Researcher: The target is a PRD domain-containing protein from Bacillaceae: MRLKKVLNNNAVLVTDGDGEKVAFGAGIAYGMRKNDLIHFQKVEKLFVMKENEKLQQLLSRIPEEHFIISEEIISYAEQYLGSKLSEHIHLALTDHVSYTIDRIKQGIHLKNDLLNEIKILYSKEYEIGLWAINRMKEKCNIEVTVDEAAYIALHIHTMRLQEDE

The starting design is an 82-residue minibinder: SREREAVRNIRELLMENPDDVTLEEVERQVREEVDDEEKREEALDIVRRVFRDVDRSISREERLPLFDLLAELLARILERSQ

The predicted pose of the binder on its target:
């Protein structure tokens, strides 16, 4: 895979015989120039998705830590649920997580008026949301209420590929 | 059924213009399509509670999961047996 564009220190746009991909890994862009062969050992995740241009834009403007947190949440969710989520989740959840972290750092804490309904209807996703807010607290040193777990649960539920519920 | 059609129509209203749809538009649709008074009042209550969160949300990506929840809650209210 050859480097096409640097997105940040840990993310690059690459190309091969199959098309364009986003490669993510610690220090993957260091010392690299356009058309260089990437260091495959540094590739931690490889993204091939229809909304690849939107993913590139997102990775260029948000803190890298927010994407890392979101990807951890997605991996945990897929393991907990035993199934893959829509590939759109990488955009939707990352954008939400980044927005949530920024909002909380500005002192804005939302109340979810539907918390009880979400806990009952989407109990698996709510449990994933509880795990997710603890991860956000640890990585960003912020206070995150269970209202935010409910919002995360909604995003996860919407992206489930099993439509026979 | 009439109830299933009502849920579908309300979902279409929410999803076709998620940035622009208003509480008043959805309330009007519920009043027009739900004949049972008890179900209508429950549906209106849920709509109002969802829109409290929607009014604080500023992006389509944040509104769509809330609208999916609303459609699910409305289906449970409107399609339940007496």
């Amino acid at each position: 895979m050859r480097l096409k564009k640097v997105l940040n220190n840990n993310a690059v746009l690459v190309t091969d015989g199959d098309g364009e991909k986003v490669a993510f890994g610690a220090g993957i862009a260091y010392g690299m120039r356009k058309n260089d062969l990437i260091h495959f050992q540094k590739v931690e995740k490889l993204f091939v998705m229809k909304e690849n241009e939107k993913l590139q834009q997102l990775l260029s403007r948000i803190p890298e830590e927010h994407f890392i947190i979101s990807e951890e949440i997605i991996s945990y969710a897929e393991q907990y649920l035993g199934s893959k989520l829509s590939e759109h989740i990488h955009l939707a959840l990352t954008d939400h997580v980044s927005y949530t972290i920024d909002r909380i750092k500005q002192g804005i804490h939302l109340k979810n008026d539907l918390l009880n309904e979400i806990k009952i209807l989407y109990s698996k996703e709510y449990e994933i949301g509880l795990w997710a807010i603890n991860r956000m607290k640890e990585k960003c040193n912020i206070e995150v209420t269970v209202d935010e777990a409910a919002y995360i649960a909604l995003h996860i539920h919407t992206m489930r590929l099993q439509e026979d519920e | 059924s009439r109830e299933r059609e009502a849920v579908r129509n309300i979902r279409e209203l929410l999803m076709e213009n998620p940035d622009d749809v208003t509480l008043e538009e959805v309330e009007r649709q519920v009043r027009e399509e739900v004949d049972d008074e008890e179900k209508r009042e429950e549906a209106l209550d849920i709509v109002r509670r969802v829109f409290r969160d929607v009014d604080r949300s500023i992006s389509r990506e944040e509104r769509l999961p809330l609208f999916d929840l609303l459609a699910e809650l409305l289906a449970r209210i409107l399609e339940r047996s007496q």

Where do they meet?

Modeller: The binder's third and fourth helices and their connecting loop cover a largely helical site. It includes the target's H88, D95 and H96, its L110–L114 loop, E117, L121, Y122, and the stretch from Y151 to T158. All structures here are computed, and each effect reflects a model's rating of the interface, not a measurement.

Researcher: What does E72D do in the binder's fourth helix?

Modeller: It makes a better predicted binder and becomes the baseline. Glutamate only grazes the target's L121 and Y122, whereas aspartate rests against Y122 and hydrogen-bonds to it. The shorter side chain probably places the carboxylate more suitably.

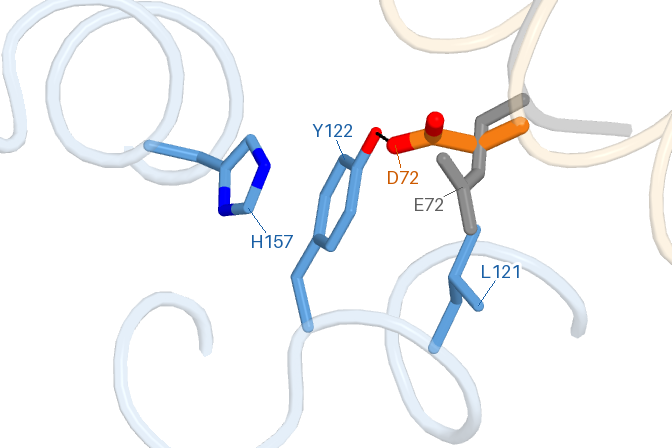
E72D beside target L121, Y122 and H157, with the old side chain gray, the new one orange and target residues blue. Dashes in these pictures mark polar contacts in a single prediction; the text counts only contacts that most of the models share.

Researcher: And R49L, in the third helix?

Modeller: That is a far poorer predicted binder, so R49 stays. Arginine hydrogen-bonds to the target's D113 backbone, lies against L114 and forms a salt bridge with E117. Leucine can supply neither polar interaction, which may explain why the model cannot place this variant reliably.

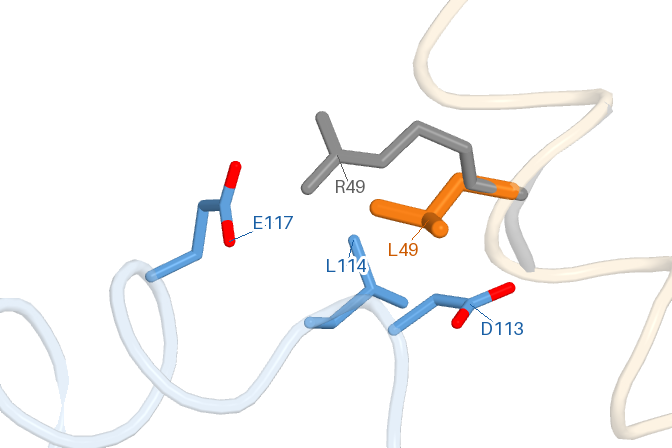
R49L laid onto the earlier design's pose, near target D113, L114 and E117.

Researcher: What about I46A/E61D/R76A?

Modeller: The result is a poorer predicted binder, and we drop it. The alanines give up light contacts with the target's E117, I120 and L121. In the binder's loop, D61 loses glutamate's hydrogen bond to target H88 and approaches the similarly charged D95. Their separate costs are unknown.

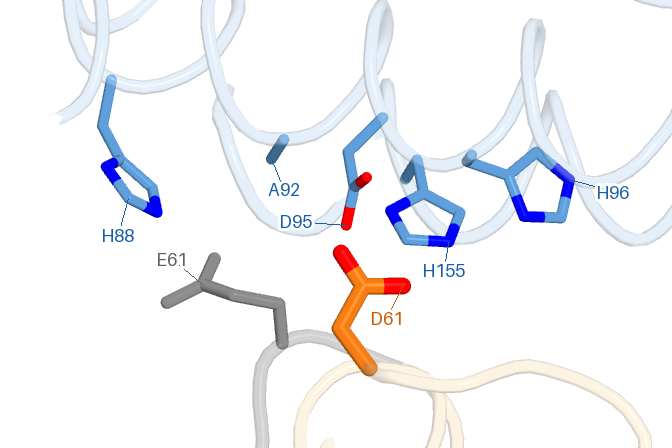
E61D near target H88, D95 and H96.

Researcher: How does R56F/E61W/L66I fare?

Modeller: It is a much poorer predicted binder and is discarded. R56, in the third helix, hydrogen-bonds to the target's K111 backbone and Y151, while phenylalanine finds no lasting contact. W61 leans on target H88 without the former hydrogen bond. I66, in the fourth helix, gains contact with target L114 and L154, but that apparently cannot offset the polar losses.

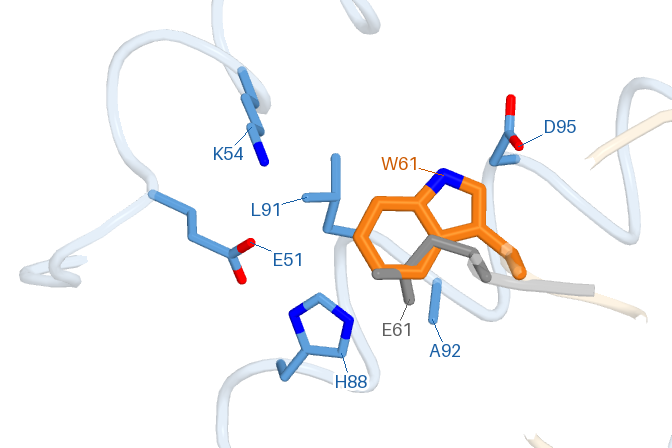
E61W near target H88, A92 and D95.

Researcher: What happens with M15F/I58P/E62M?

Modeller: We get a better predicted binder and carry all three forward. In the fourth helix, E62 hydrogen-bonds to the target's H96 and H155 but sits near the negative D95. Methionine removes that charge and settles against Y151, L154 and H155. In the loop, I58 touches target Y99, while P58 meets Y151 and its backbone hydrogen-bonds to R103. Position 15, in the first helix, stays off the interface. No mutation can be credited alone.

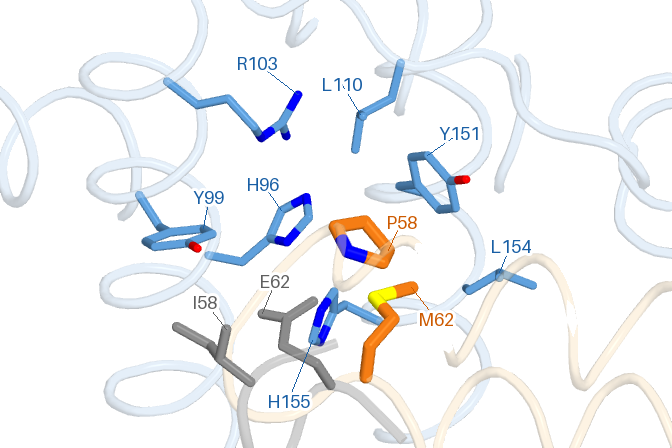
E62M and I58P among target H96, Y99, R103, Y151, L154 and H155.

Researcher: Does L73I make a difference?

Modeller: It is a comparable predicted binder, so the baseline keeps leucine. Both side chains reach from the fourth helix to the target's E117 and L121, suggesting that either hydrophobic shape fits.

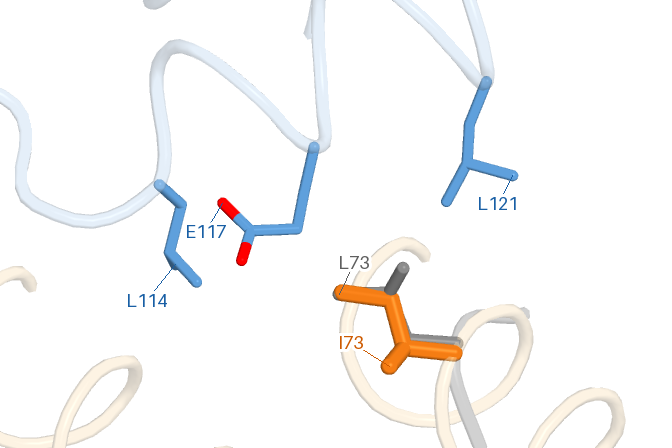
L73I beside target L114, E117 and L121.

Researcher: And L69A, in the same helix?

Modeller: This is a better predicted binder, and the new baseline. Leucine contacts the target's L114, I118, Y122 and L154, while alanine retains only Y122. The contacts alone don't explain the gain, though a smaller side chain might let the helix seat more comfortably.

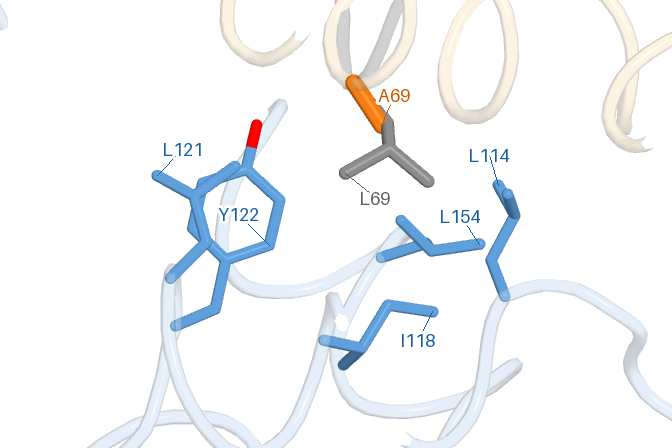
L69A facing target L114, I118, Y122 and L154.

Researcher: What comes of S57F in the loop?

Modeller: A poorer predicted binder, so serine remains. It only brushes the target's Y99 and L110, whereas phenylalanine presses against both, plus H96 and Y151. However, the binder's P58 leaves Y151, and its S59 loses a hydrogen bond to H96. The ring seems to gain its contacts at its neighbours' expense.

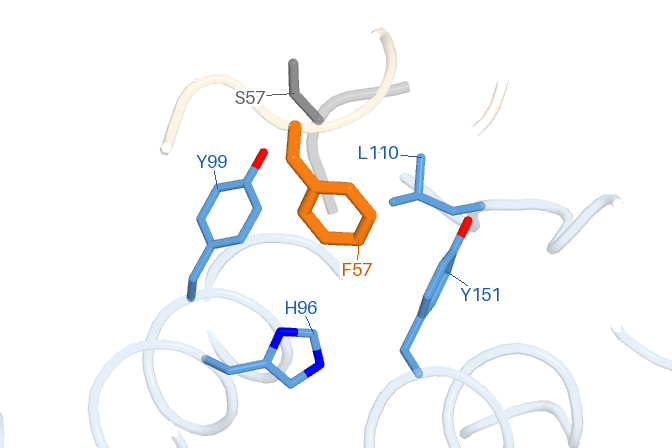
S57F among target H96, Y99, L110 and Y151.

Researcher: How about D53N/E61D/D68V?

Modeller: As a predicted binder it is about level, and the baseline stands. In the third helix, N53 preserves aspartate's hydrogen bonds to the target's D113 backbone and Y151, adds one to N112, and removes a negative charge beside D113. Meanwhile D61 loses the bond to target H88, and V68, in the fourth helix, loses the one to T158. These effects could cancel, or each could be small.

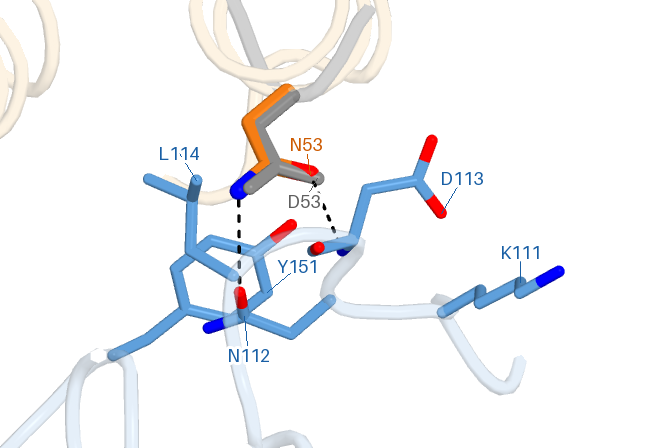
D53N near target N112, D113 and Y151.

Researcher: What does D53H do?

Modeller: It yields a far poorer predicted binder and is set aside. Histidine keeps aspartate's hydrogen bonds and adds contact with the target's L114. Yet the binder's R56 loses its salt bridge to target D113 and its contact with K111, and R49 no longer rests against D113. The larger ring may disturb how these arginines hold the target's loop.

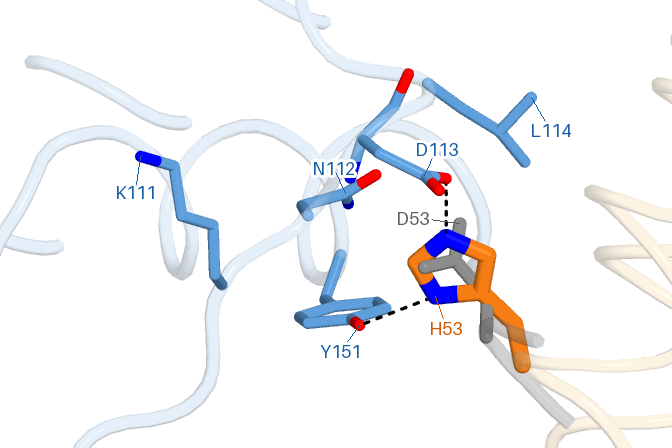
D53H near target K111, D113, L114 and Y151.

Researcher: And R56K/S57Q/E61R?

Modeller: That combination is a poorer predicted binder, so nothing carries over. K56 retains the salt bridge to the target's D113, Q57 makes only faint contacts, and R61 trades the H88 hydrogen bond for a salt bridge to D95. As with S57F, the binder's P58 and S59 come away from target Y151 and H96, which may outweigh the new charge pair.

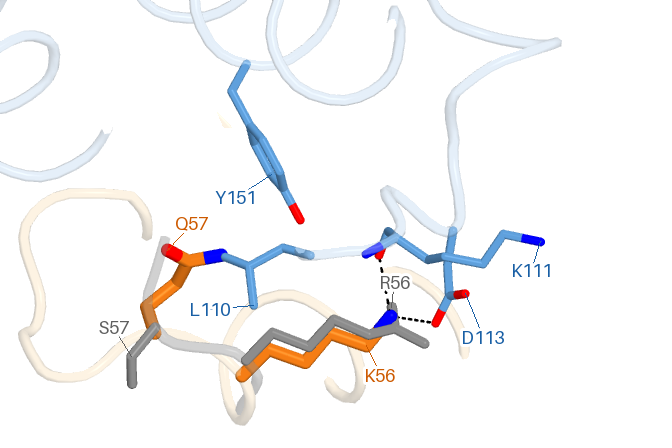
R56K and S57Q near target L110, K111, D113 and Y151.

Researcher: Where does M62Q/L66I/D68S leave us?

Modeller: With a much poorer predicted binder, and the same baseline. Glutamine makes only glancing contacts where methionine nestles against the target's Y151, L154 and H155. I66 shifts from target L154 to Y151, and S68 lacks the hydrogen bond to T158. The binder's D53 also loses Y151. Weaker hydrophobic packing is a plausible cause, but the mutations aren't separated.

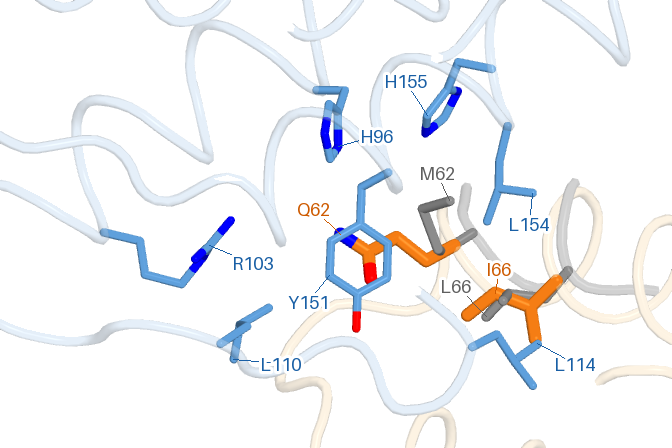
M62Q and L66I near target H96, Y151, L154 and H155.

Researcher: What about M62H alone?

Modeller: It is a far poorer predicted binder, so methionine stays. Histidine still touches the target's Y151 and hydrogen-bonds to H96, but gives up L154 and H155. The binder's S59 loses H96, and its P58 loses Y151. This spot appears to suit a flexible, nonpolar side chain better than a polar ring.

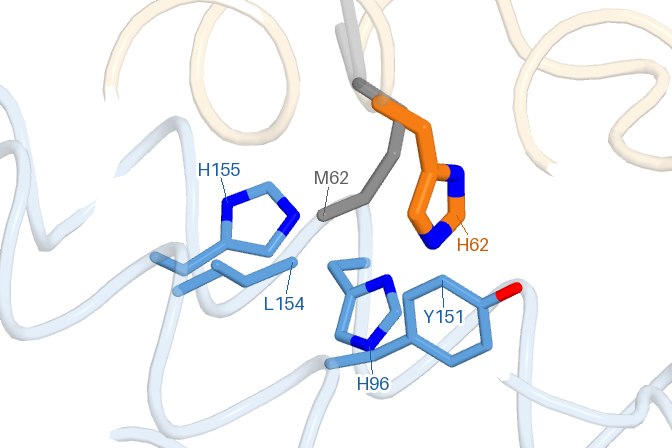
M62H among target H96, Y151, L154 and H155.

Researcher: How does E61D/L64Y/D68E compare?

Modeller: It is a similar predicted binder and isn't adopted. In the fourth helix, Y64 makes fuller contact than leucine with the target's T158, and E68 preserves the hydrogen bond there. D61 again exchanges the target H88 bond for a place near D95. E61D has now appeared in two level rounds, so that bond looks dispensable.

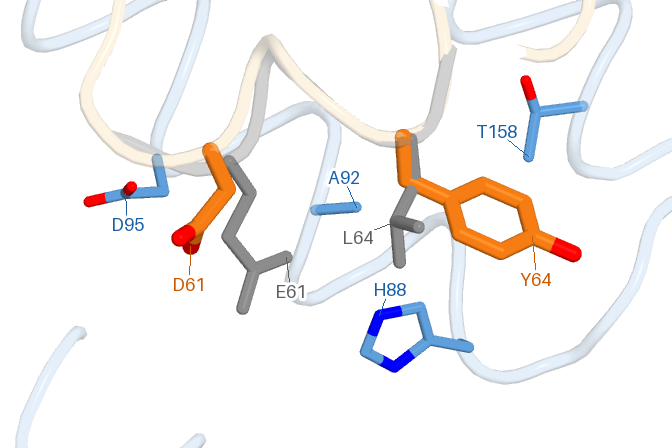
E61D and L64Y near target H88, D95 and T158.

Researcher: And D53N by itself?

Modeller: It is neither a better nor a poorer predicted binder, so aspartate remains. Asparagine maintains the hydrogen bonds to the target's Y151 and D113 backbone and adds one to N112. Taken with D53H, this suggests that size and shape matter more here than charge.

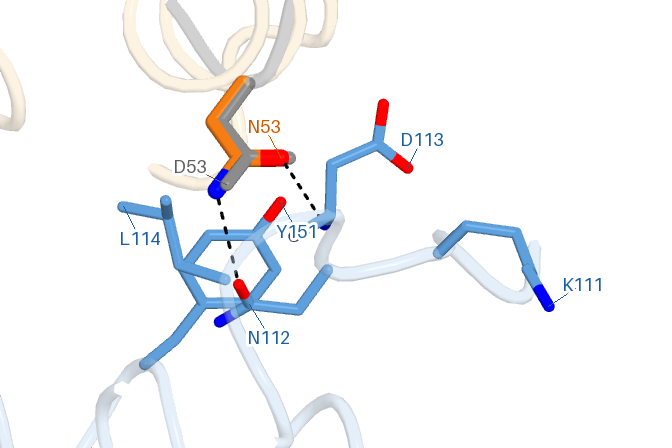
D53N on its own, beside target N112, D113 and Y151.

Researcher: Which design comes out best overall?

Modeller: The one carrying M15F/I58P/E62M/L69A/E72D: SREREAVRNIRELLFENPDDVTLEEVERQVREEVDDEEKREEALDIVRRVFRDVDRSPSREMRLPLFDALADLLARILERSQ

It is a far better predicted binder than the start, and its interface is modelled with confidence.

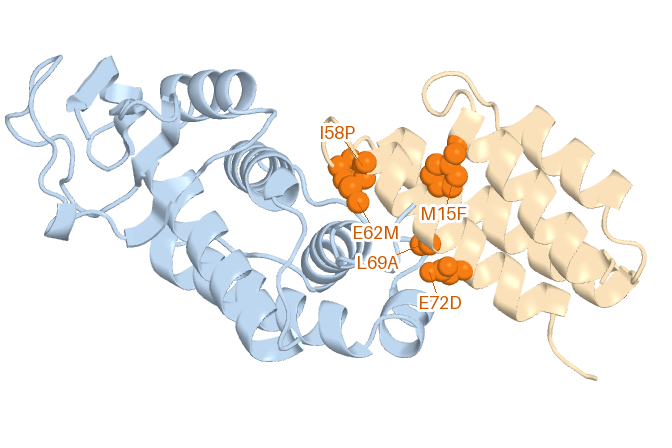
The final complex, with the target pale blue, the binder pale orange and side chains that differ from the start as orange spheres.

Researcher: So what does this target want from a binder?

Modeller: The predictions favor a polar third helix, with arginine at binder position 49 reaching the target's D113 backbone and E117. Compact aspartate or asparagine suits 53, and R56 pairs with target D113, though its own contribution isn't isolated. In the loop, they favor a small residue at 57, leaving P58 and S59 against target Y151 and H96.

Along the fourth helix, they favor methionine at 62 against the target's Y151, L154 and H155, alanine at 69 and aspartate at 72 facing Y122, and leucine or isoleucine at 73 beside L121. Positions 61, 64 and 68 look more tolerant. Avoid leucine at 49, histidine at 53 or 62, and phenylalanine at 57. Extra contacts can be a poor trade when they displace the neighbouring side chains.